Mutating a nanobody against an HTH DNA-binding protein

The target is a helix-turn-helix (HTH) DNA-binding protein, or possibly one domain of it. Its binding site combines helices and loops, with hydrophobic side chains flanked by charged ones.

Target sequence: MAGVRLKSHARIVITAVMEQEGWSQARVAANARCSKAFVGHLISGRRDSCTPELAARIARSLGVSPRVLFAASVSSDR

Starting nanobody: QLQLVESGGGLVQPGGSLRLSCEASGFTVSNYDMGWYRQAPGKQRELVAYITRRGITAYADSVKGRFTISRDNAKNTVYLQMNSLRPEDTAIYYCAKYSYYSFSEEYDYWGKGTPVTVSS

Predicted starting complex, target first:
Amino acid sequence: MAGVRLKSHARIVITAVMEQEGWSQARVAANARCSKAFVGHLISGRRDSCTPELAARIARSLGVSPRVLFAASVSSDR
Amino acid sequence: QLQLVESGGGLVQPGGSLRLSCEASGFTVSNYDMGWYRQAPGKQRELVAYITRRGITAYADSVKGRFTISRDNAKNTVYLQMNSLRPEDTAIYYCAKYSYYSFSEEYDYWGKGTPVTVSS
Repeated sequence: MAGVRLKSHARIVITAVMEQEGWSQARVAANARCSKAFVGHLISGRRDSCTPELAARIARSLGVSPRVLFAASVSSDR
Repeated sequence: QLQLVESGGGLVQPGGSLRLSCEASGFTVSNYDMGWYRQAPGKQRELVAYITRRGITAYADSVKGRFTISRDNAKNTVYLQMNSLRPEDTAIYYCAKYSYYSFSEEYDYWGKGTPVTVSS
């Protein structure tokens, strides 16, 4: 499976939640059980994909729907 | 049957205001993350505003400070208050409901949209 891909507007939601809750990248990463660097790369745009399982953990860590952040990377735009 | 009905769009001069409404049926809006999207001709649909189940709001940079998303649980309705409107805000505005269960093909649900035209 090619995994899921970060939507173009996902970073707006991620940063708004982190700012309003006062959550650091490290806190989000710890709760999602991934590296702080990975969270930073998603926010910076250096990385835009991951496994569905990790995507779900990130969305849960942020308290948002995974569908606002990620879409299936097997999309029809190929 | 799930249904989202957007209303409140129309023609407005730059600097004007509109309030869009999204009345939901078949589900309770406060149990889901909700959002407003817009699509201008020839452009991709873009997120405008988002509200989480817990009431956390997020806005696209282009509308931050001018638009406000809110909800009225008694009316099962989500609103988008749009102030200081600009010609670049011209688009069809869609209300959307987000699924929590799948990353497969589009399970998010949205209505037919309400057109907004901002012109001098």

All structures and binding outcomes here are computed, not measured. Each variant is made from the reference, the best design so far, and its mutations carry forward only where stated. Numbering is sequential along each chain rather than by an antibody scheme, and mutations always belong to the binder.

1. Problem: Asp33 in CDR1 rests against target Ser65 and hydrogen-bonds to its backbone. What does Asp33Leu do? Solution: It brings a large predicted loss. The complex cannot be modelled reliably, plausibly because leucine cannot supply that hydrogen bond.

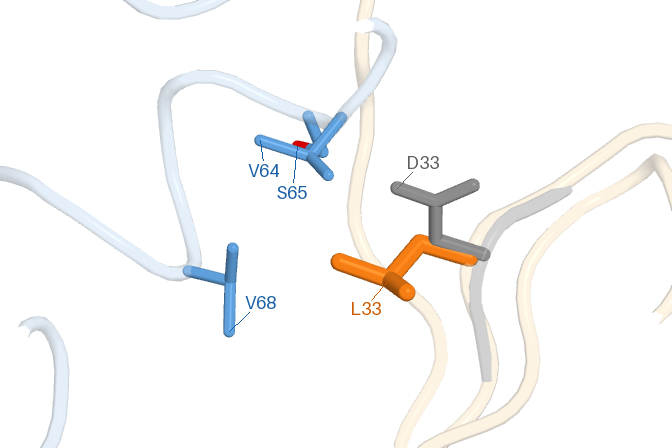
Asp33Leu is overlaid on the earlier pose, with the old side chain gray, the new one orange, and target Val64, Ser65 and Val68 blue. Here and below, any dashes link polar atoms that lie close in one sampled model; the text follows the consensus of the predictions, so the two can differ.

2. Problem: Asp33 bonds to target Ser65, and CDR2's Ile56 contacts target Val17, Gln20 and Glu21. In CDR3, Tyr98 meets target Ser65, Arg67 and Val68, while Ser102 grazes that arginine. How does Asp33Glu + Ile56Val + Tyr98Thr + Ser102Gly fare? Solution: It comes out behind in the prediction. Glu33 and Gly102 add hydrogen bonds, but Val56 loses target Glu21 and Thr98 keeps only target Val68. Reduced packing may outweigh the new bonds.

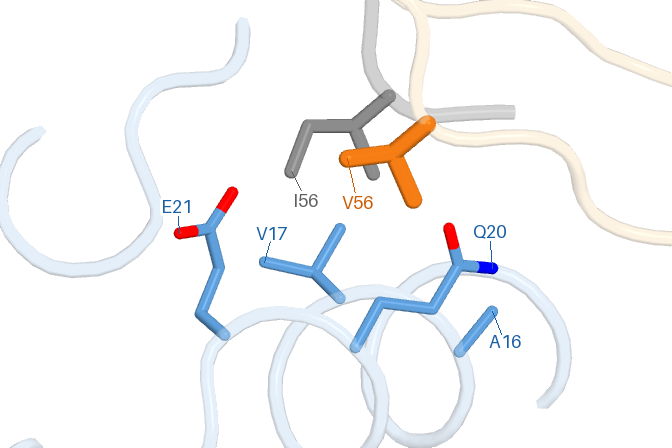
Ile56Val is shown with target Val17, Gln20 and Glu21.

3. Problem: Tyr50 in CDR2 lies against target Val13, Val64 and Val68 and hydrogen-bonds to the backbone of target Ser65. What follows from Tyr50Phe? Solution: The mutation is predicted to be neutral and is not kept. Phe50 still contacts target Val13 and Val68, suggesting that the ring matters more than the hydroxyl.

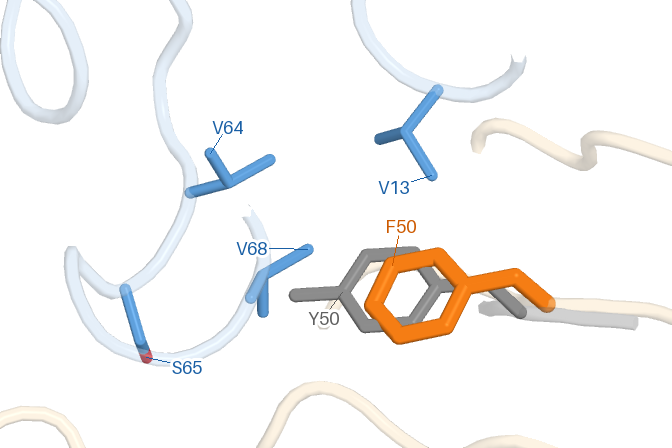
Tyr50Phe appears beside target Val13, Val64, Ser65 and Val68.

4. Problem: In CDR2, Thr52 brushes target Gly63 and Val64, and Arg54 forms a salt bridge with target Glu21. CDR3's Glu106 and Tyr107 make no lasting contact. What about Thr52Tyr + Arg54Asn + Glu106Tyr + Tyr107Glu? Solution: Predicted affinity decreases sharply, and no dependable binding arrangement emerges. Losing the salt bridge or crowding position 52 could be responsible, but neither change is tested alone.

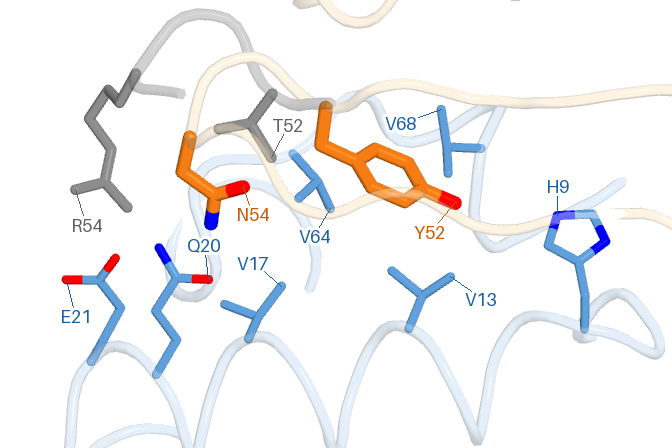
Thr52Tyr + Arg54Asn is shown with target residues including Glu21 and Val64.

5. Problem: Ser104 and Glu105 in CDR3 only skim target Arg67. How does Ser104Asn + Glu105Pro compare? Solution: It comes out ahead in the prediction and becomes the reference. Both residues remain peripheral, with Pro105 also grazing target Arg78, and binder Tyr50 loses its hydrogen bond. The contacts do not explain the gain, though proline might steady the loop.

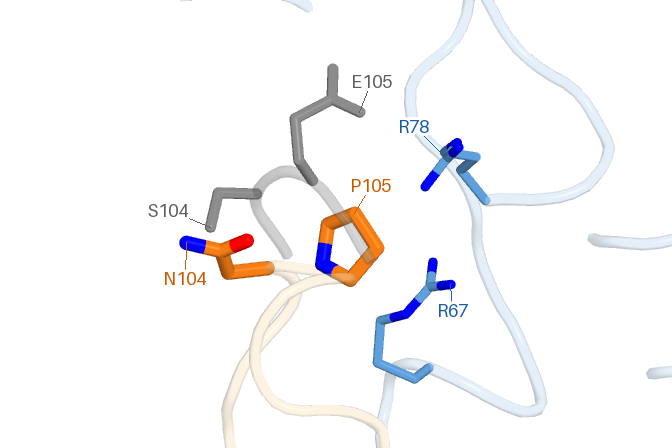
Ser104Asn + Glu105Pro appears near target Arg67 and Arg78, with the old binder overlaid on the new pose.

6. Problem: Phe103 in CDR3 covers a hydrophobic patch of target Val4, Pro52, Ala55, Ala56, Pro66 and Phe70. What does Phe103Leu do? Solution: Predicted affinity increases, making this the reference. Leu103 retains just target Pro52 and Pro66. A smaller nonpolar side chain may settle against these prolines with less strain.

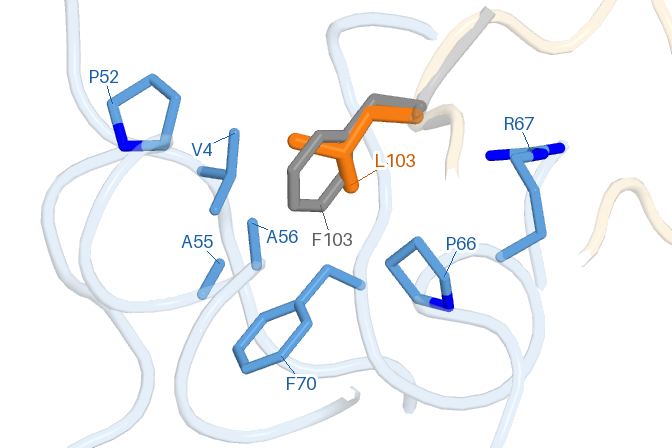
Phe103Leu is shown with target residues including Pro52, Pro66 and Phe70.

7. Problem: Tyr98 leans on target Arg67 and Val68, while Tyr101, also in CDR3, brushes target Pro66. What comes of Tyr98Glu + Tyr101Val? Solution: The pair is predicted to be strongly deleterious. Glu98 loses target Arg67 despite their opposite charges, and Val101 has no stable contact. The arginine may be better served by an aromatic face than by another acid.

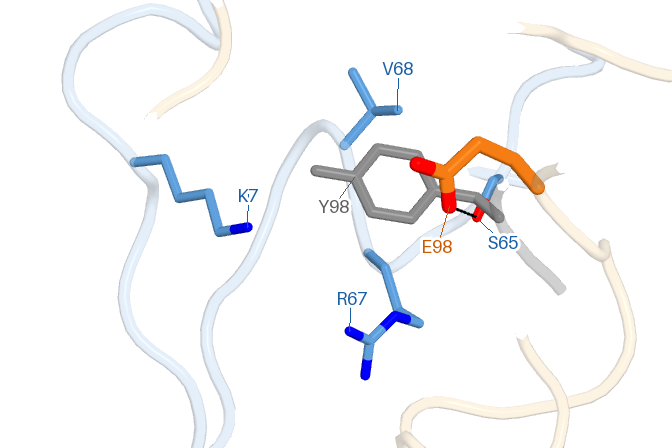
Tyr98Glu appears with target Lys7, Ser65, Arg67 and Val68.

8. Problem: Ser99 in CDR3 hydrogen-bonds through its backbone to target Ser65. How does Ser99Glu fare? Solution: The result is a predicted loss. The bond survives, as expected for a main-chain interaction, so the contacts leave the cause unclear.

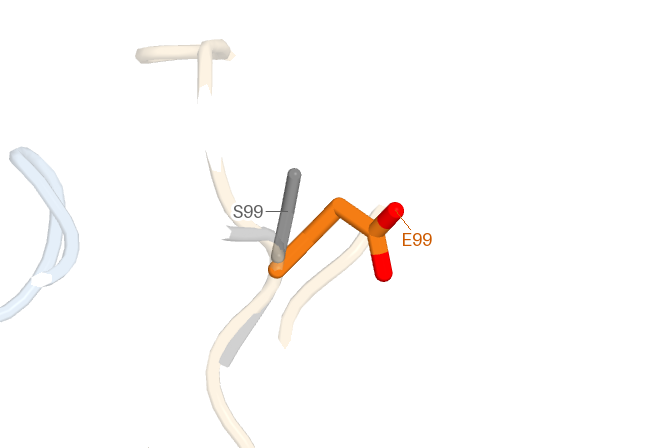
Ser99Glu is shown with no target residue near enough to draw.

9. Problem: Ile56 sits against target Val17, Gln20 and Glu21. What does Ile56Val do alone? Solution: Predicted affinity is essentially unchanged, and the reference stays. Valine reaches the same residues, so isoleucine's extra carbon seems dispensable.

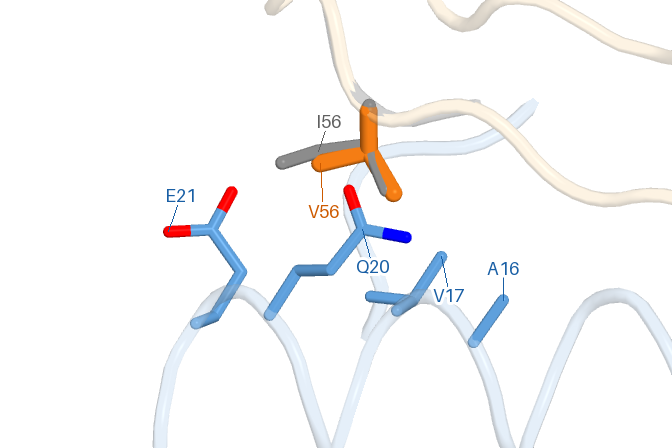
Ile56Val appears beside target Ala16, Val17, Gln20 and Glu21.

10. Problem: Ile56 has those same partners, and Leu103 meets target Pro52 and Pro66. Tyr101 grazes target Pro66, and Pro105 skims target Arg67 and Ala72. What about Ile56Thr + Tyr101Phe + Leu103Asp + Pro105Ser? Solution: It comes out far behind in the prediction. Thr56 hydrogen-bonds to target Glu21 and Phe101 settles on target Pro66, but Asp103 leaves the prolines. Placing a charge at that hydrophobic patch is a plausible cost, though it is not isolated here.

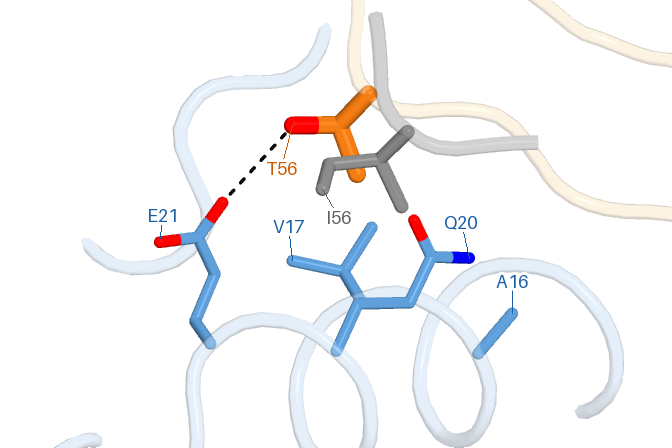
Ile56Thr is shown with target Val17, Gln20 and Glu21.

11. Problem: Ser102 makes only glancing contact with target Pro66 and Arg67. What follows from Ser102Glu? Solution: A large predicted loss follows. Glu102 touches the same residues just as lightly and forms no salt bridge. The cause may lie in the loop's shape.

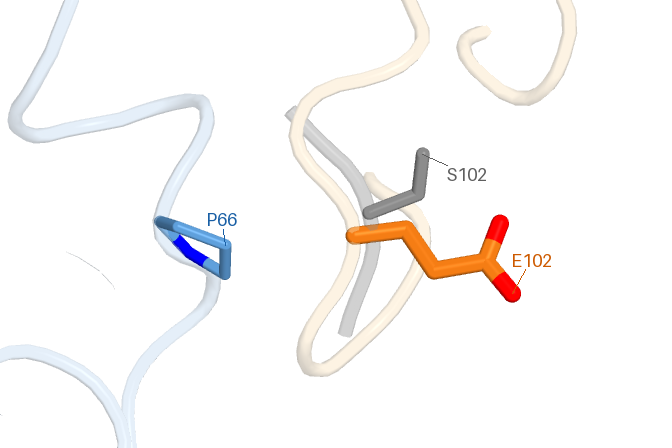
Ser102Glu appears beside target Pro66.

12. Problem: Tyr50 contacts target Val13 and Val68, and Tyr98 contacts target Arg67 and Val68. How does Tyr50Ile + Tyr98Gln compare? Solution: Predicted affinity decreases greatly. Each replacement keeps only target Val68, suggesting that broad rings span this surface better, although their separate shares are unknown.

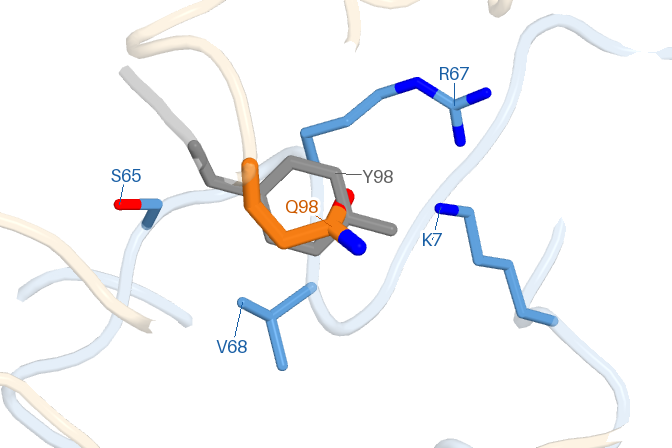
Tyr98Gln is shown with target Lys7, Ser65, Arg67 and Val68.

13. Problem: Asp33 now touches target Val64 and Ser65, still bonding to the latter's backbone. What does Asp33Leu do in this reference? Solution: It is again predicted to be strongly deleterious, leaving the binder's placement uncertain. The repeat supports a need for a hydrogen-bond acceptor here.

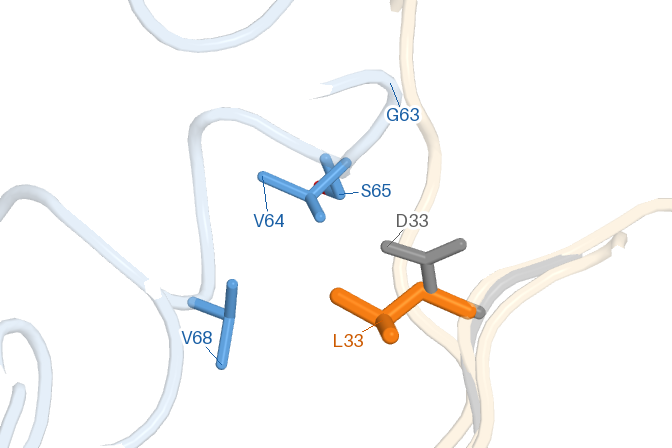
Asp33Leu is overlaid on the earlier pose near target Gly63, Val64, Ser65 and Val68.

14. Problem: Ser102 lies at the edge of target Pro66 and Arg67. How does Ser102Ala fare? Solution: This variant comes out far behind in the prediction. Ala102 grazes only target Arg67, and binder Leu103 loses target Pro52. Together with variant 11, this suggests that serine helps hold CDR3 in position.

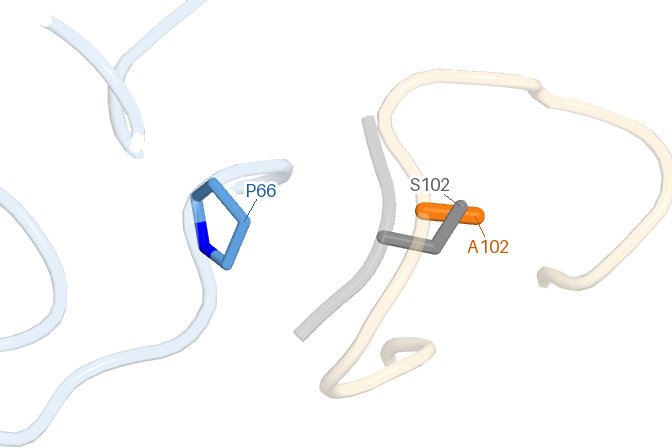
Ser102Ala appears beside target Pro66.

15. Problem: CDR1's Met34 has no lasting target contact, and Ile56 meets target Val17, Gln20 and Glu21. Ser99 bonds through its backbone to target Ser65, while Tyr100 brushes target Val64, Ser65 and Pro66. What comes of Met34Ile + Ile56Met + Ser99Glu + Tyr100Pro? Solution: The set is predicted to be beneficial and becomes the reference. Met56 keeps target Gln20 and Glu21, and contacts at the other mutated positions are unchanged. Since Ser99Glu alone is a predicted loss, its companions apparently compensate, perhaps through loop stiffening by proline, but none can be credited individually.

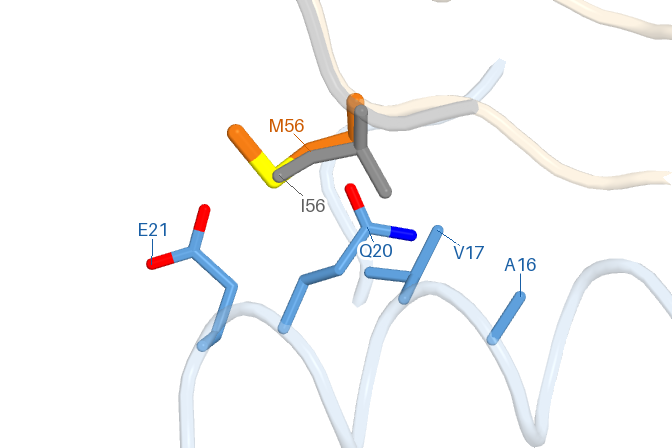
Ile56Met is shown with target Val17, Gln20 and Glu21.

16. Problem: Tyr50 and Tyr98 share target Val68, and Tyr98 also meets target Arg67. Tyr101 grazes target Pro66, and Ser102 skims target Ser65 to Arg67. What about Tyr50Ile + Tyr98Glu + Tyr101Met + Ser102Trp? Solution: The predicted loss is large. Trp102 spreads over target Val4, Pro52, Pro66, Arg67 and Phe70 and hydrogen-bonds to the Pro52 backbone. However, binder Leu103 loses both prolines and Glu98 loses target Arg67, so the new contacts may replace more useful ones.

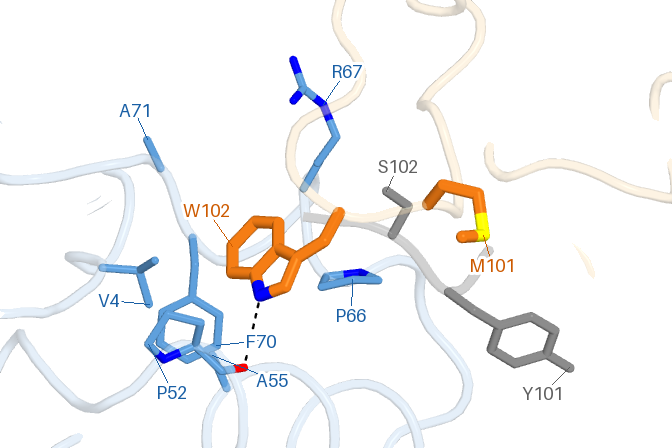
Tyr101Met + Ser102Trp appears with target residues including Pro52, Pro66, Arg67 and Phe70.

17. Problem: Met56 touches target Gln20 and Glu21, and Leu103 touches target Pro52 and Pro66. What does Met56Ile + Leu103Phe do? Solution: Predicted affinity decreases. Ile56 regains target Val17, and Phe103 adds target Ala55, Ala56 and Phe70. As in variant 6, leucine may fit better despite touching less, though position 56 could also contribute.

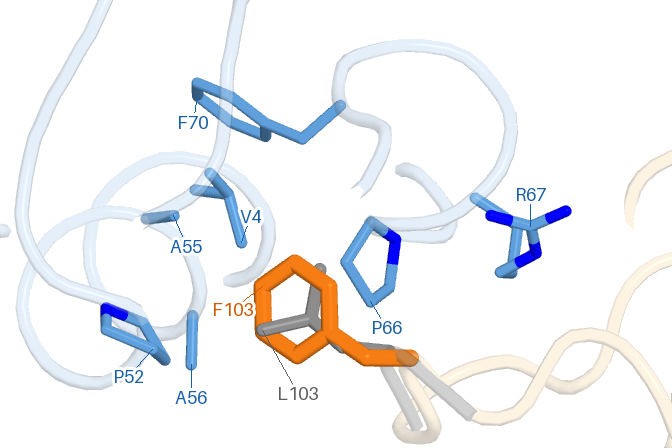
Leu103Phe is shown with target residues including Pro52, Ala55, Pro66 and Phe70.

The best design overall is variant 15, which comes out far ahead of the start in the prediction and has a confidently modelled interface. It carries Met34Ile + Ile56Met + Ser99Glu + Tyr100Pro + Phe103Leu + Ser104Asn + Glu105Pro.

Final nanobody: QLQLVESGGGLVQPGGSLRLSCEASGFTVSNYDIGWYRQAPGKQRELVAYITRRGMTAYADSVKGRFTISRDNAKNTVYLQMNSLRPEDTAIYYCAKYEPYSLNPEYDYWGKGTPVTVSS

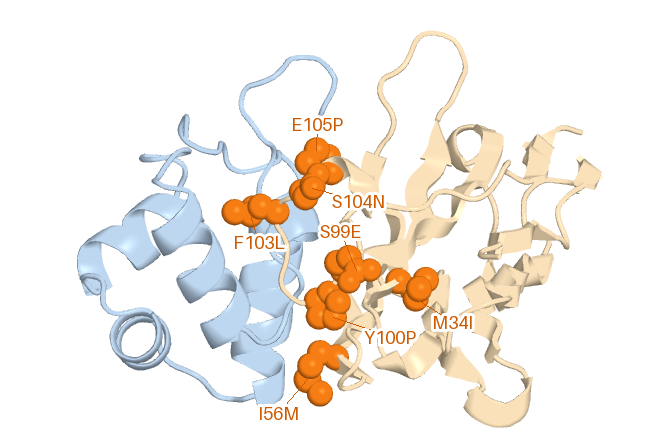
The final complex shows the target in pale blue, the binder in pale orange, and side chains that differ from the start as orange spheres.

The predictions favor a binder centered on target Ser65 to Val68. Binder Asp33 and the backbone at position 99 supply hydrogen bonds, aromatic rings at 50 and 98 cover target Val68, and Asp108 pairs with target Arg67. Alongside, Arg54 pairs with target Glu21, a nonpolar residue at 56 lies against target Gln20, and framework Tyr37 and Leu47 meet target His9.

In CDR3, the predictions favor serine at 102 and leucine at 103, while prolines at 100 and 105 appear in beneficial combinations. They argue against leucine at 33, alanine or glutamate at 102 and, less certainly, against removing the rings at 50 and 98, removing Arg54 or placing a charge at 103. Extra contact alone is a poor guide to predicted affinity.